User: A valine sits in a short, cysteine-containing loop of my target, phosphoenolpyruvate carboxykinase (possibly just one domain of it), and a nanobody is modelled against that loop and the nearby helices.

Target: MKKLFSVLTDDLEHCFVCDSSPVAIHHIFYGTSNRKKSETYGFLVPLHPYFHTNSDNAIHRGNKQLDLHLKQLAQSYYEENIGTREEFIKEFGRNYL

Starting nanobody: QVQLVESGGGVVQAGGSLRLSCAASGSSFVILTMAWYRQAPGNVRRLVAAIKTASGRTNYEDSVRGRFTISRDNAENTVSLQMNSLKPEDTAIYYCNVISQPRSSFELDVSWGQGTQVTVSS

Predicted starting complex, target first:
Amino acid sequence: MKKLFSVLTDDLEHCFVCDSSPVAIHHIFYGTSNRKKSETYGFLVPLHPYFHTNSDNAIHRGNKQLDLHLKQLAQSYYEENIGTREEFIKEFGRNYL
Amino acid sequence: QVQLVESGGGVVQAGGSLRLSCAASGSSFVILTMAWYRQAPGNVRRLVAAIKTASGRTNYEDSVRGRFTISRDNAENTVSLQMNSLKPEDTAIYYCNVISQPRSSFELDVSWGQGTQVTVSS
């Protein structure tokens, strides 16, 4: 069984934003092809449903500031530890920095 | 929108200490997370320390654990970073970051300070 991990936080049990429970694991780069890449690189954060799916502040309902913030954190990690900006753009389709 | 004012940067000898401060202001909001990031020349901005305001839970980048302490004053909406045992590799621009929710809005605000330079000479 493949275990999910995050390079952005050591805590997968409390919300990245508010520290509350329960949480769902949010794939920072979501969608068909990007979901697996997020799992591979550990671009995952725990989010309380309020920030994930269940409110006007949810990433999946248009919280663009939180969404951009998380993508920028992931890209920063990638460029420091994995590859170049050009490689990131090739893999994820866009520059977020 | 939350406004952030950073202070406390400067030049210090290796082994010295500095305290950074960041005050958040603006119309009625609830601060959820306060953090410090840093960016060294030629590198990307990365997390140094964060604190969740409701729980007080903190987390630190491994390289600063035990030397840096993040703290907050909710009454003043101020976050501080006490930096002890400074090393030349701590030289960077330090940025305050605040995630907040305005009381009159459901949207989160992700705000950044202008940055304050910390230079540690050997």
């Amino acid at each position: 069984m493949k275990k999910l991990f995050s390079v952005l936080t050591d805590d997968l049990e409390h919300c990245f934003v508010c520290d509350s429970s329960p949480v769902a694991i949010h794939h920072i780069f979501y969608g068909t092809s990007n979901r697996k890449k997020s799992e591979t690189y550990g671009f995952l954060v725990p989010l309380h449903p309020y920030f994930h799916t269940n409110s006007d502040n949810a990433i999946h309902r248009g919280n663009k500031q939180l969404d951009l913030h998380l993508k920028q954190l992931a890209q920063s990690y990638y460029e420091e530890n994995i590859g170049t900006r050009e490689e990131f753009i090739k893999e994820f389709g866009r520059n977020y920095l | 929108q939350v406004q952030l004012v950073e202070s406390g940067g400067g030049v210090v000898q290796a082994g010295g200490s500095l305290r950074l401060s960041c005050a958040a202001s603006g119309s009625s909001f609830v601060i959820l997370t306060m953090a410090w990031y840093r960016q060294a020349p030629g590198n990307v901005r990365r997390l140094v320390a964060a604190i969740k305001t409701a729980s007080g839970r903190t987390n630190y980048e491994d390289s600063v654990r035990g030397r840096f302490t993040i703290s907050r004053d909710n009454a003043e909406n101020t976050v501080s970073l006490q930096m002890n045992s400074l090393k030349p590799e701590d030289t960077a621009i330090y940025y305050c970051n605040v995630i907040s929710q305005p009381r009159s809005s459901f949207e989160l605000d992700v705000s950044w300070g202008q940055g304050t330079q910390v230079t540690v000479s050997s």

How do they meet?

Expert: All structures and binding effects here are predictions; nothing is measured. Numbering is sequential along each chain, not an antibody scheme, and mutations always refer to the binder.

That valine is target Val17. Binder Leu32 and Thr33 in CDR1 meet it, while Lys52, Ser55 and Arg57 in CDR2 gather around target Asp19. CDR3 reaches target Phe51, Gln65 and His69, and the framework rests against target Leu73, Ser76 and Glu80. Each step is compared with the parent sequence, the best design so far.

User: Do K52R and D109H weaken or strengthen the grip?

Expert: They strengthen the predicted grip, and both carry forward. Arg52 keeps lysine's hydrogen bond to the target's Phe16 backbone and still touches Asp19, but loses the salt bridge and the packing against Phe16 and Val17. CDR3 position 109 only grazes target Gln65 either way. These contacts don't explain the gain.

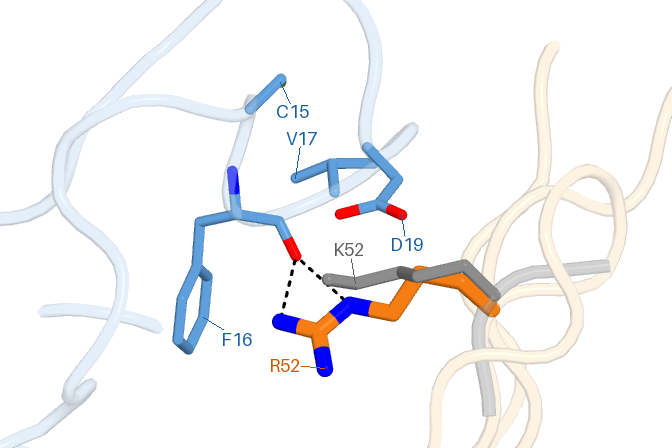
K52R beside target Phe16, Val17 and Asp19, with the old side chain gray, the new one orange and the target's residues blue. Dashes in these pictures mark polar contacts in a single prediction; the description keeps to bonds found in a majority of the models.

User: Evaluate L32W with I99L: better, worse or equivalent?

Expert: A much worse binder in the model, with no reliable placement. Leu32 rests on target Val17, and Ile99 in CDR3 skims Val17 and His69. Tryptophan may be too bulky, but leucine's different branching could also matter.

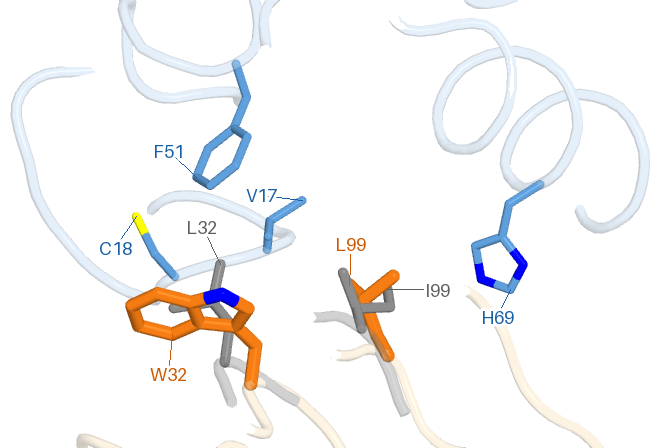
L32W and I99L near target Val17, Phe51 and His69.

User: Does N97Y make it a weaker binder?

Expert: Yes, it is predicted to be far weaker, and the docking becomes uncertain. Asn97, at the base of CDR3, only brushes target His69. A large ring may crowd that spot or disturb the loop's footing.

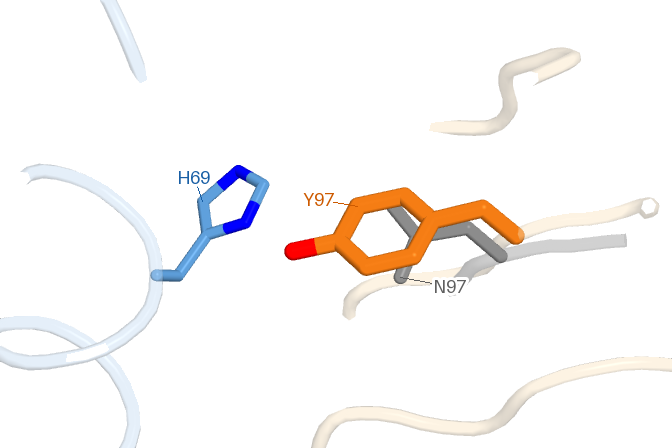
N97Y beside target His69.

User: What do T33E and I99L do to the grip?

Expert: They sharply weaken the computed grip, leaving no dependable pose. Thr33 hydrogen-bonds to the target's Val17 backbone, where a longer, charged glutamate probably fits poorly. Still, I99L appears in both this pair and the earlier one, so it could account for both losses.

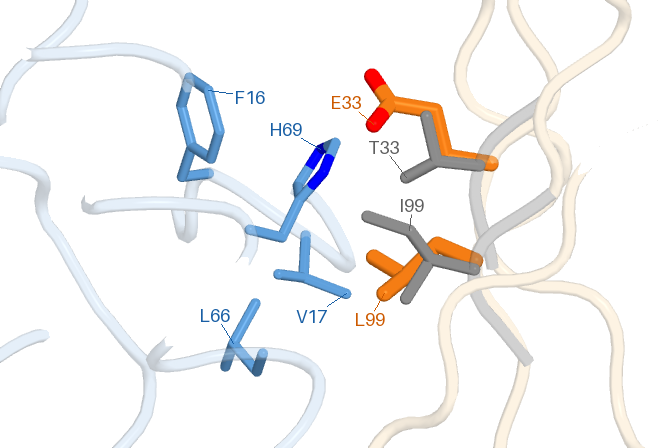
T33E and I99L overlaid on the parent's pose, near target Phe16, Val17 and His69.

User: How do E107V and H109E compare with the parent sequence?

Expert: They give a better predicted binder and join the parent sequence. Both CDR3 positions stay peripheral, 107 near target Gly62 and Asn63, and 109 near Gln65. Elsewhere, binder Ile99 settles onto target Val17, while binder Leu108 leaves target Leu66. A small loop adjustment may be responsible, though neither mutation can be credited from this pair alone.

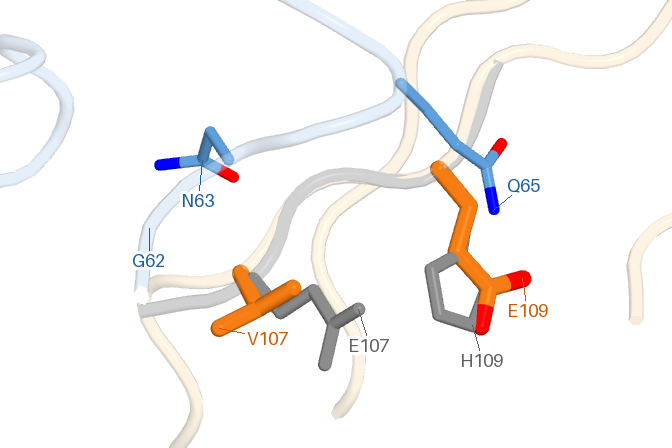
E107V and H109E beside target Gly62, Asn63 and Gln65.

User: Is binding weaker with R52F?

Expert: Yes, much weaker by prediction, with no trustworthy pose. Phenylalanine's side chain cannot donate a hydrogen bond, so losing Arg52's link to the target's Phe16 backbone may contribute.

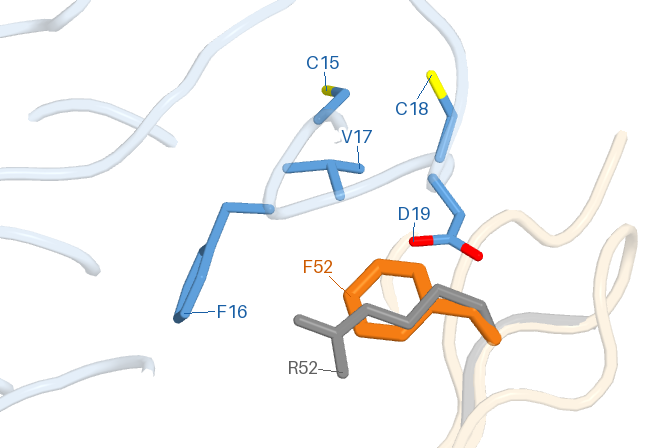
R52F overlaid on the parent's pose, beside target Phe16, Val17 and Asp19.

User: Does R52F together with V107E loosen or tighten the grip?

Expert: Neither; the modelled grip is essentially unchanged, and the parent sequence stays. Phe52 lacks the hydrogen bond but lies along the target from Phe16 to Asp19, while Glu107 presses against target Gly62 and Asn63. Binder Gln101 gains a hydrogen bond to target Tyr50, and binder Phe106 trades Tyr50 for Gly62. Binder Ile99 and Val44 lose target Val17 and Leu97, respectively. Phenylalanine can therefore fit at 52, apparently depending on CDR3.

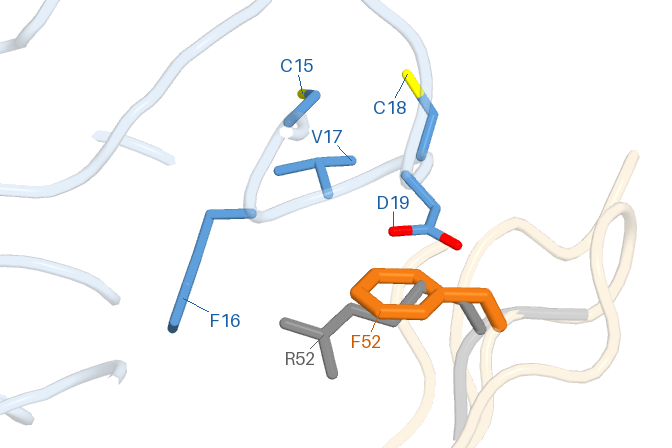
R52F beside target Phe16, Val17, Cys18 and Asp19.

User: Evaluate F106Y with L108S.

Expert: The predicted binder is far worse and cannot be placed with confidence. In the parent sequence, Phe106 covers target Tyr50 and Phe51, Leu108 covers target Val17 and Phe51, and both make backbone hydrogen bonds to target Asn63. Adding a hydroxyl and shrinking leucine to serine probably spoil this hydrophobic cluster.

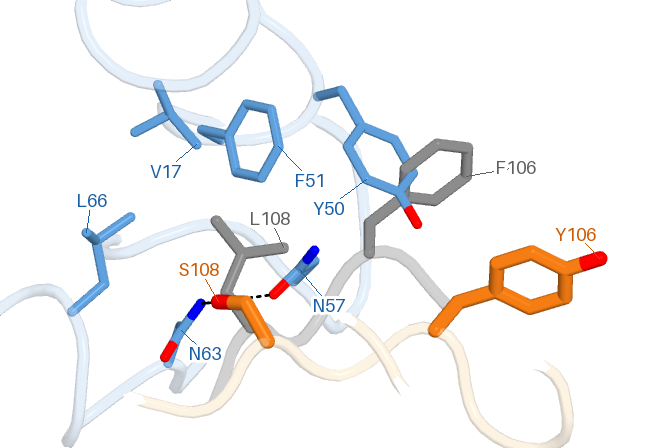
F106Y and L108S near target Val17, Tyr50, Phe51 and Asn63.

User: Is it weaker with F106Y and L108M?

Expert: Yes, computed binding drops steeply, and the pose is again unreliable. Methionine is hydrophobic, so polarity at 108 cannot explain both results. Either the shared tyrosine is unwelcome, or target Val17 and Phe51 favor leucine's branched shape.

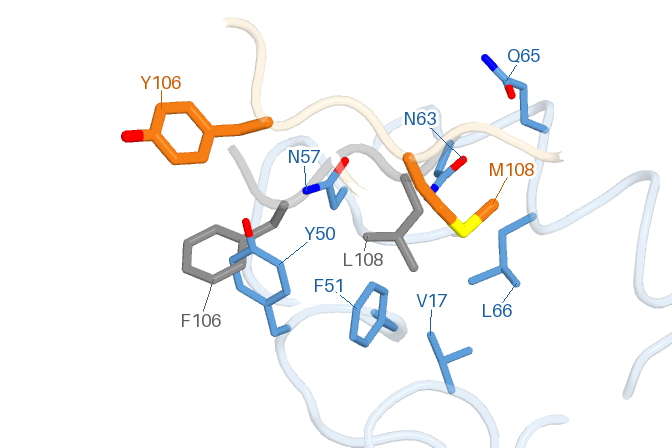
F106Y and L108M near target Val17, Tyr50, Phe51 and Asn63.

User: Which way do L108P and V110Q move the grip?

Expert: They greatly weaken the predicted grip, and no convincing complex forms. Proline has no backbone NH and restricts the loop, which could disrupt Leu108's bond to target Asn63. Val110 lies against target Gln65 and His69, with a backbone hydrogen bond to Gln65, and glutamine may fit less snugly.

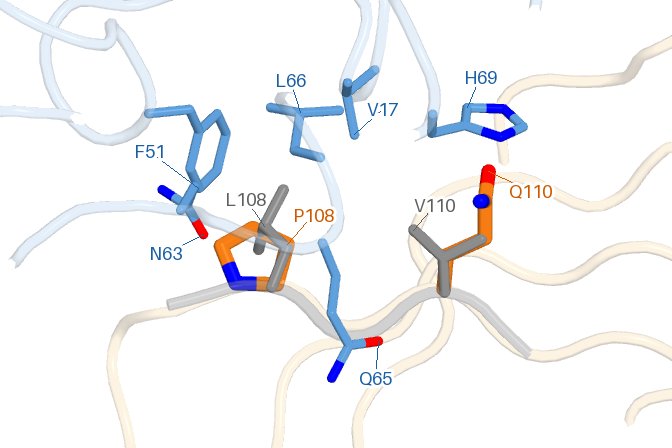
L108P and V110Q overlaid on the parent's pose, near target Phe51, Asn63, Gln65 and His69.

User: R57T with F106W: better, worse or equivalent?

Expert: Much worse in the model, with the placement left uncertain. Threonine cannot keep binder Arg57's salt bridge to target Asp19, and tryptophan may overfill Phe106's place against target Tyr50 and Phe51. Either could be enough.

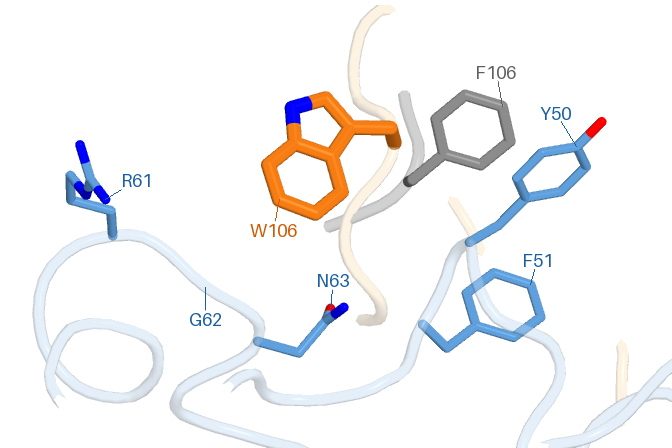
F106W overlaid on the parent's pose, near target Tyr50, Phe51 and Asn63.

User: Does V107E alone make it weaker?

Expert: Yes, far weaker in the prediction. The backbones of binder Glu107 and Phe106 now hydrogen-bond to target Asn57. Phe106 loses target Tyr50 and its bond to Asn63, and binder Ile99 loses target Val17. CDR3 seems to slip into a poorer arrangement. Glutamate is tolerated alongside Phe52, so this cost depends on context.

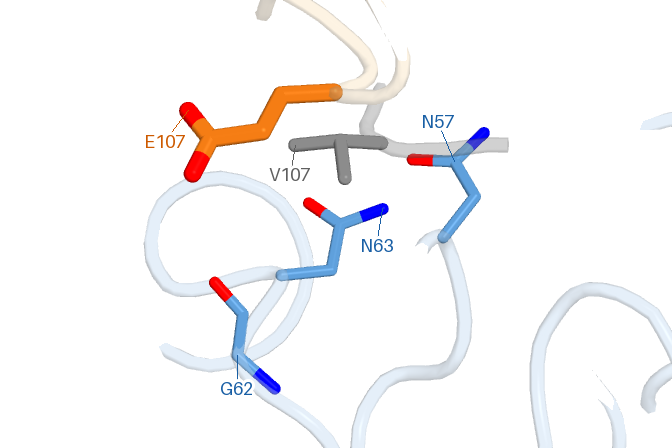
V107E near target Asn57, Gly62 and Asn63.

User: Does R52Y weaken or strengthen the grip?

Expert: It strengthens the modelled grip and carries forward. Tyr52 keeps the hydrogen bond to the target's Phe16 backbone and packs along Phe16, Val17, Cys18 and Asp19, where arginine packs only against Asp19. Tyrosine plausibly wins by combining phenylalanine's broad ring with a hydrogen bond donor. Binder Thr33 swaps its hydrogen bond to target Val17 for packing, and binder Arg57 packs less against target Asp19.

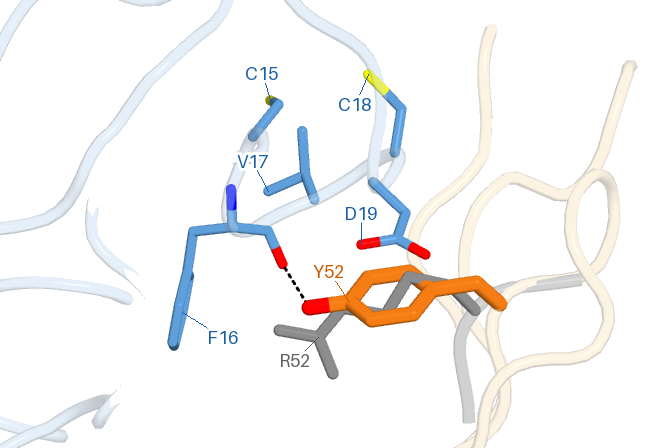
R52Y beside target Phe16, Val17, Cys18 and Asp19.

User: Evaluate L108H with E109S.

Expert: A far worse predicted binder, without a credible pose. Histidine puts a polar ring where Leu108 meets target Val17 and Phe51. Since Glu109 hardly reaches target Gln65, L108H is the likelier cause, though it is not isolated.

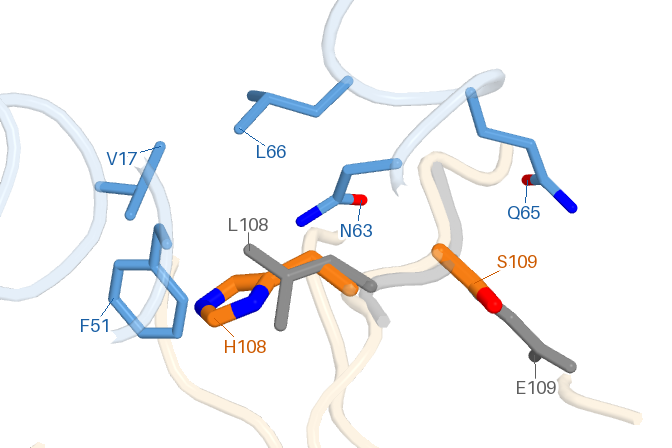
L108H and E109S overlaid on the parent's pose, near target Val17, Phe51 and Gln65.

User: Do L32N and V110F make it weaker?

Expert: Yes, expected binding falls heavily, and the model finds no firm placement. Leu32 now touches target Val17, Cys18 and Phe51, a greasy surface that probably suits asparagine poorly. Phenylalanine may also be too large for Val110's seat against target Gln65 and His69.

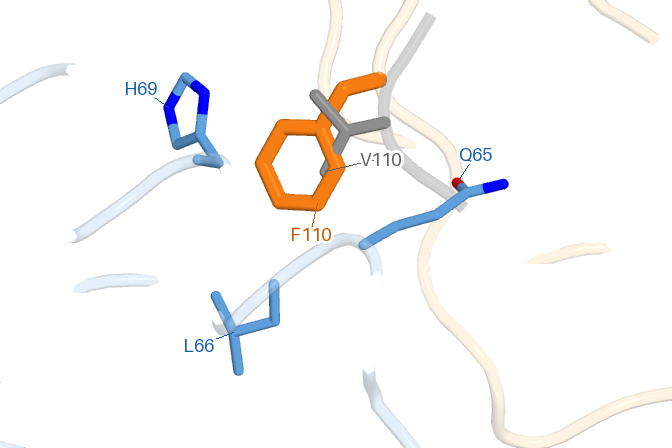
V110F beside target Gln65, Leu66 and His69.

User: What happens to the grip with Y52R and V110N?

Expert: The computed grip weakens greatly, and the pose becomes doubtful. Arginine gives up tyrosine's broad packing, but this design is simply the previous parent sequence plus V110N. That points to Asn110, perhaps because a polar amide replaces valine's packing against target Gln65 and His69.

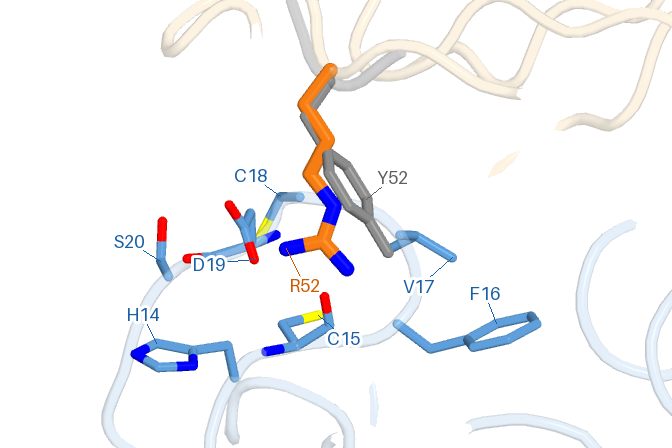
Y52R overlaid on the parent's pose, beside target Phe16, Val17 and Asp19.

User: Is Y52N better, worse or equivalent?

Expert: Much worse by prediction, with no secure docking. Asparagine can donate a hydrogen bond, but is probably too short to reach the target's Phe16 backbone or cover the loop as Tyr52 does.

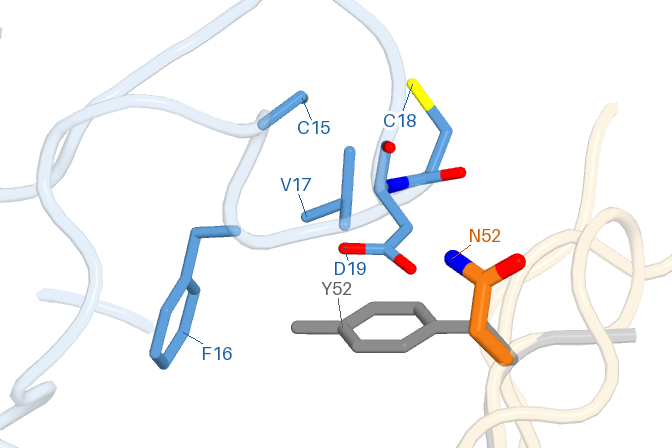
Y52N overlaid on the parent's pose, beside target Phe16, Val17, Cys18 and Asp19.

User: Is it a weaker binder with E109L and V110H?

Expert: Yes, far weaker in the model, which cannot settle on a pose. Leucine removes a charge at the interface's edge, while histidine brings a larger, polar ring to Val110's place against target Gln65 and His69. The latter seems more disruptive, but the two aren't separated.

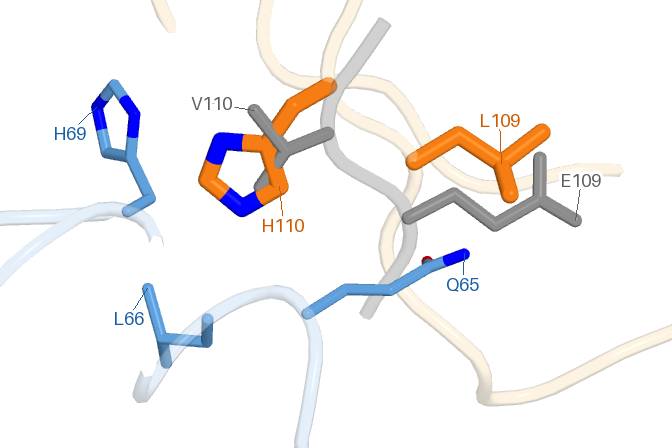
E109L and V110H beside target Gln65, Leu66 and His69.

User: Which design is best overall, and what does this target want?

Expert: The design from the R52Y step, which differs from the start by K52Y, E107V and D109E. It has a confident modelled interface and is predicted to bind far better than the starting nanobody.

Final nanobody: QVQLVESGGGVVQAGGSLRLSCAASGSSFVILTMAWYRQAPGNVRRLVAAIYTASGRTNYEDSVRGRFTISRDNAENTVSLQMNSLKPEDTAIYYCNVISQPRSSFVLEVSWGQGTQVTVSS

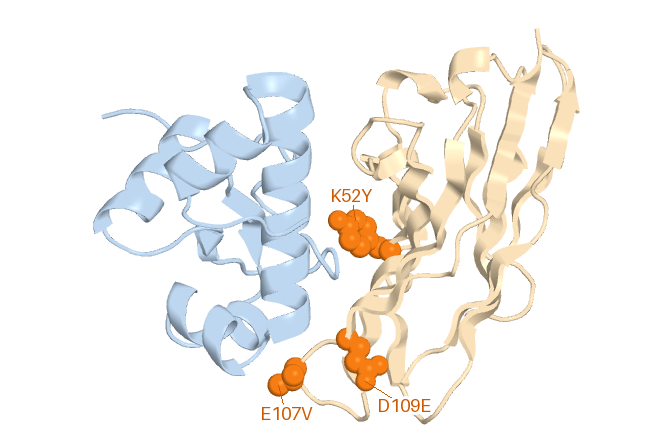
The final complex, with the target pale blue, the binder pale orange and side chains that differ from the start as orange spheres.

The predictions favor hydrophobic cover for the target's Val17, Tyr50 and Phe51, supplied by binder Leu32, Ile99, Phe106 and Leu108. At binder position 52 they favor tyrosine, which both covers the target loop and hydrogen-bonds to its backbone. Nearby, binder Ser55 hydrogen-bonds to target Asp19, and binder Arg57 forms salt bridges with target Asp11 and Asp19.

In CDR3 they favor valine at 107, backbone bonds to target Asn63 and Gln65, and a compact valine at 110. The framework adds Tyr37 against target Leu73, Trp112 against target His69 and Arg46 paired with target Glu80, all untested by mutation.

They disfavor tyrosine at 97, asparagine at 52 or 110, and phenylalanine at 52 or glutamate at 107 introduced alone. Bulkier or more polar replacements at 32, 33, 106, 108 and 110 also look best avoided, although that evidence comes from paired mutations.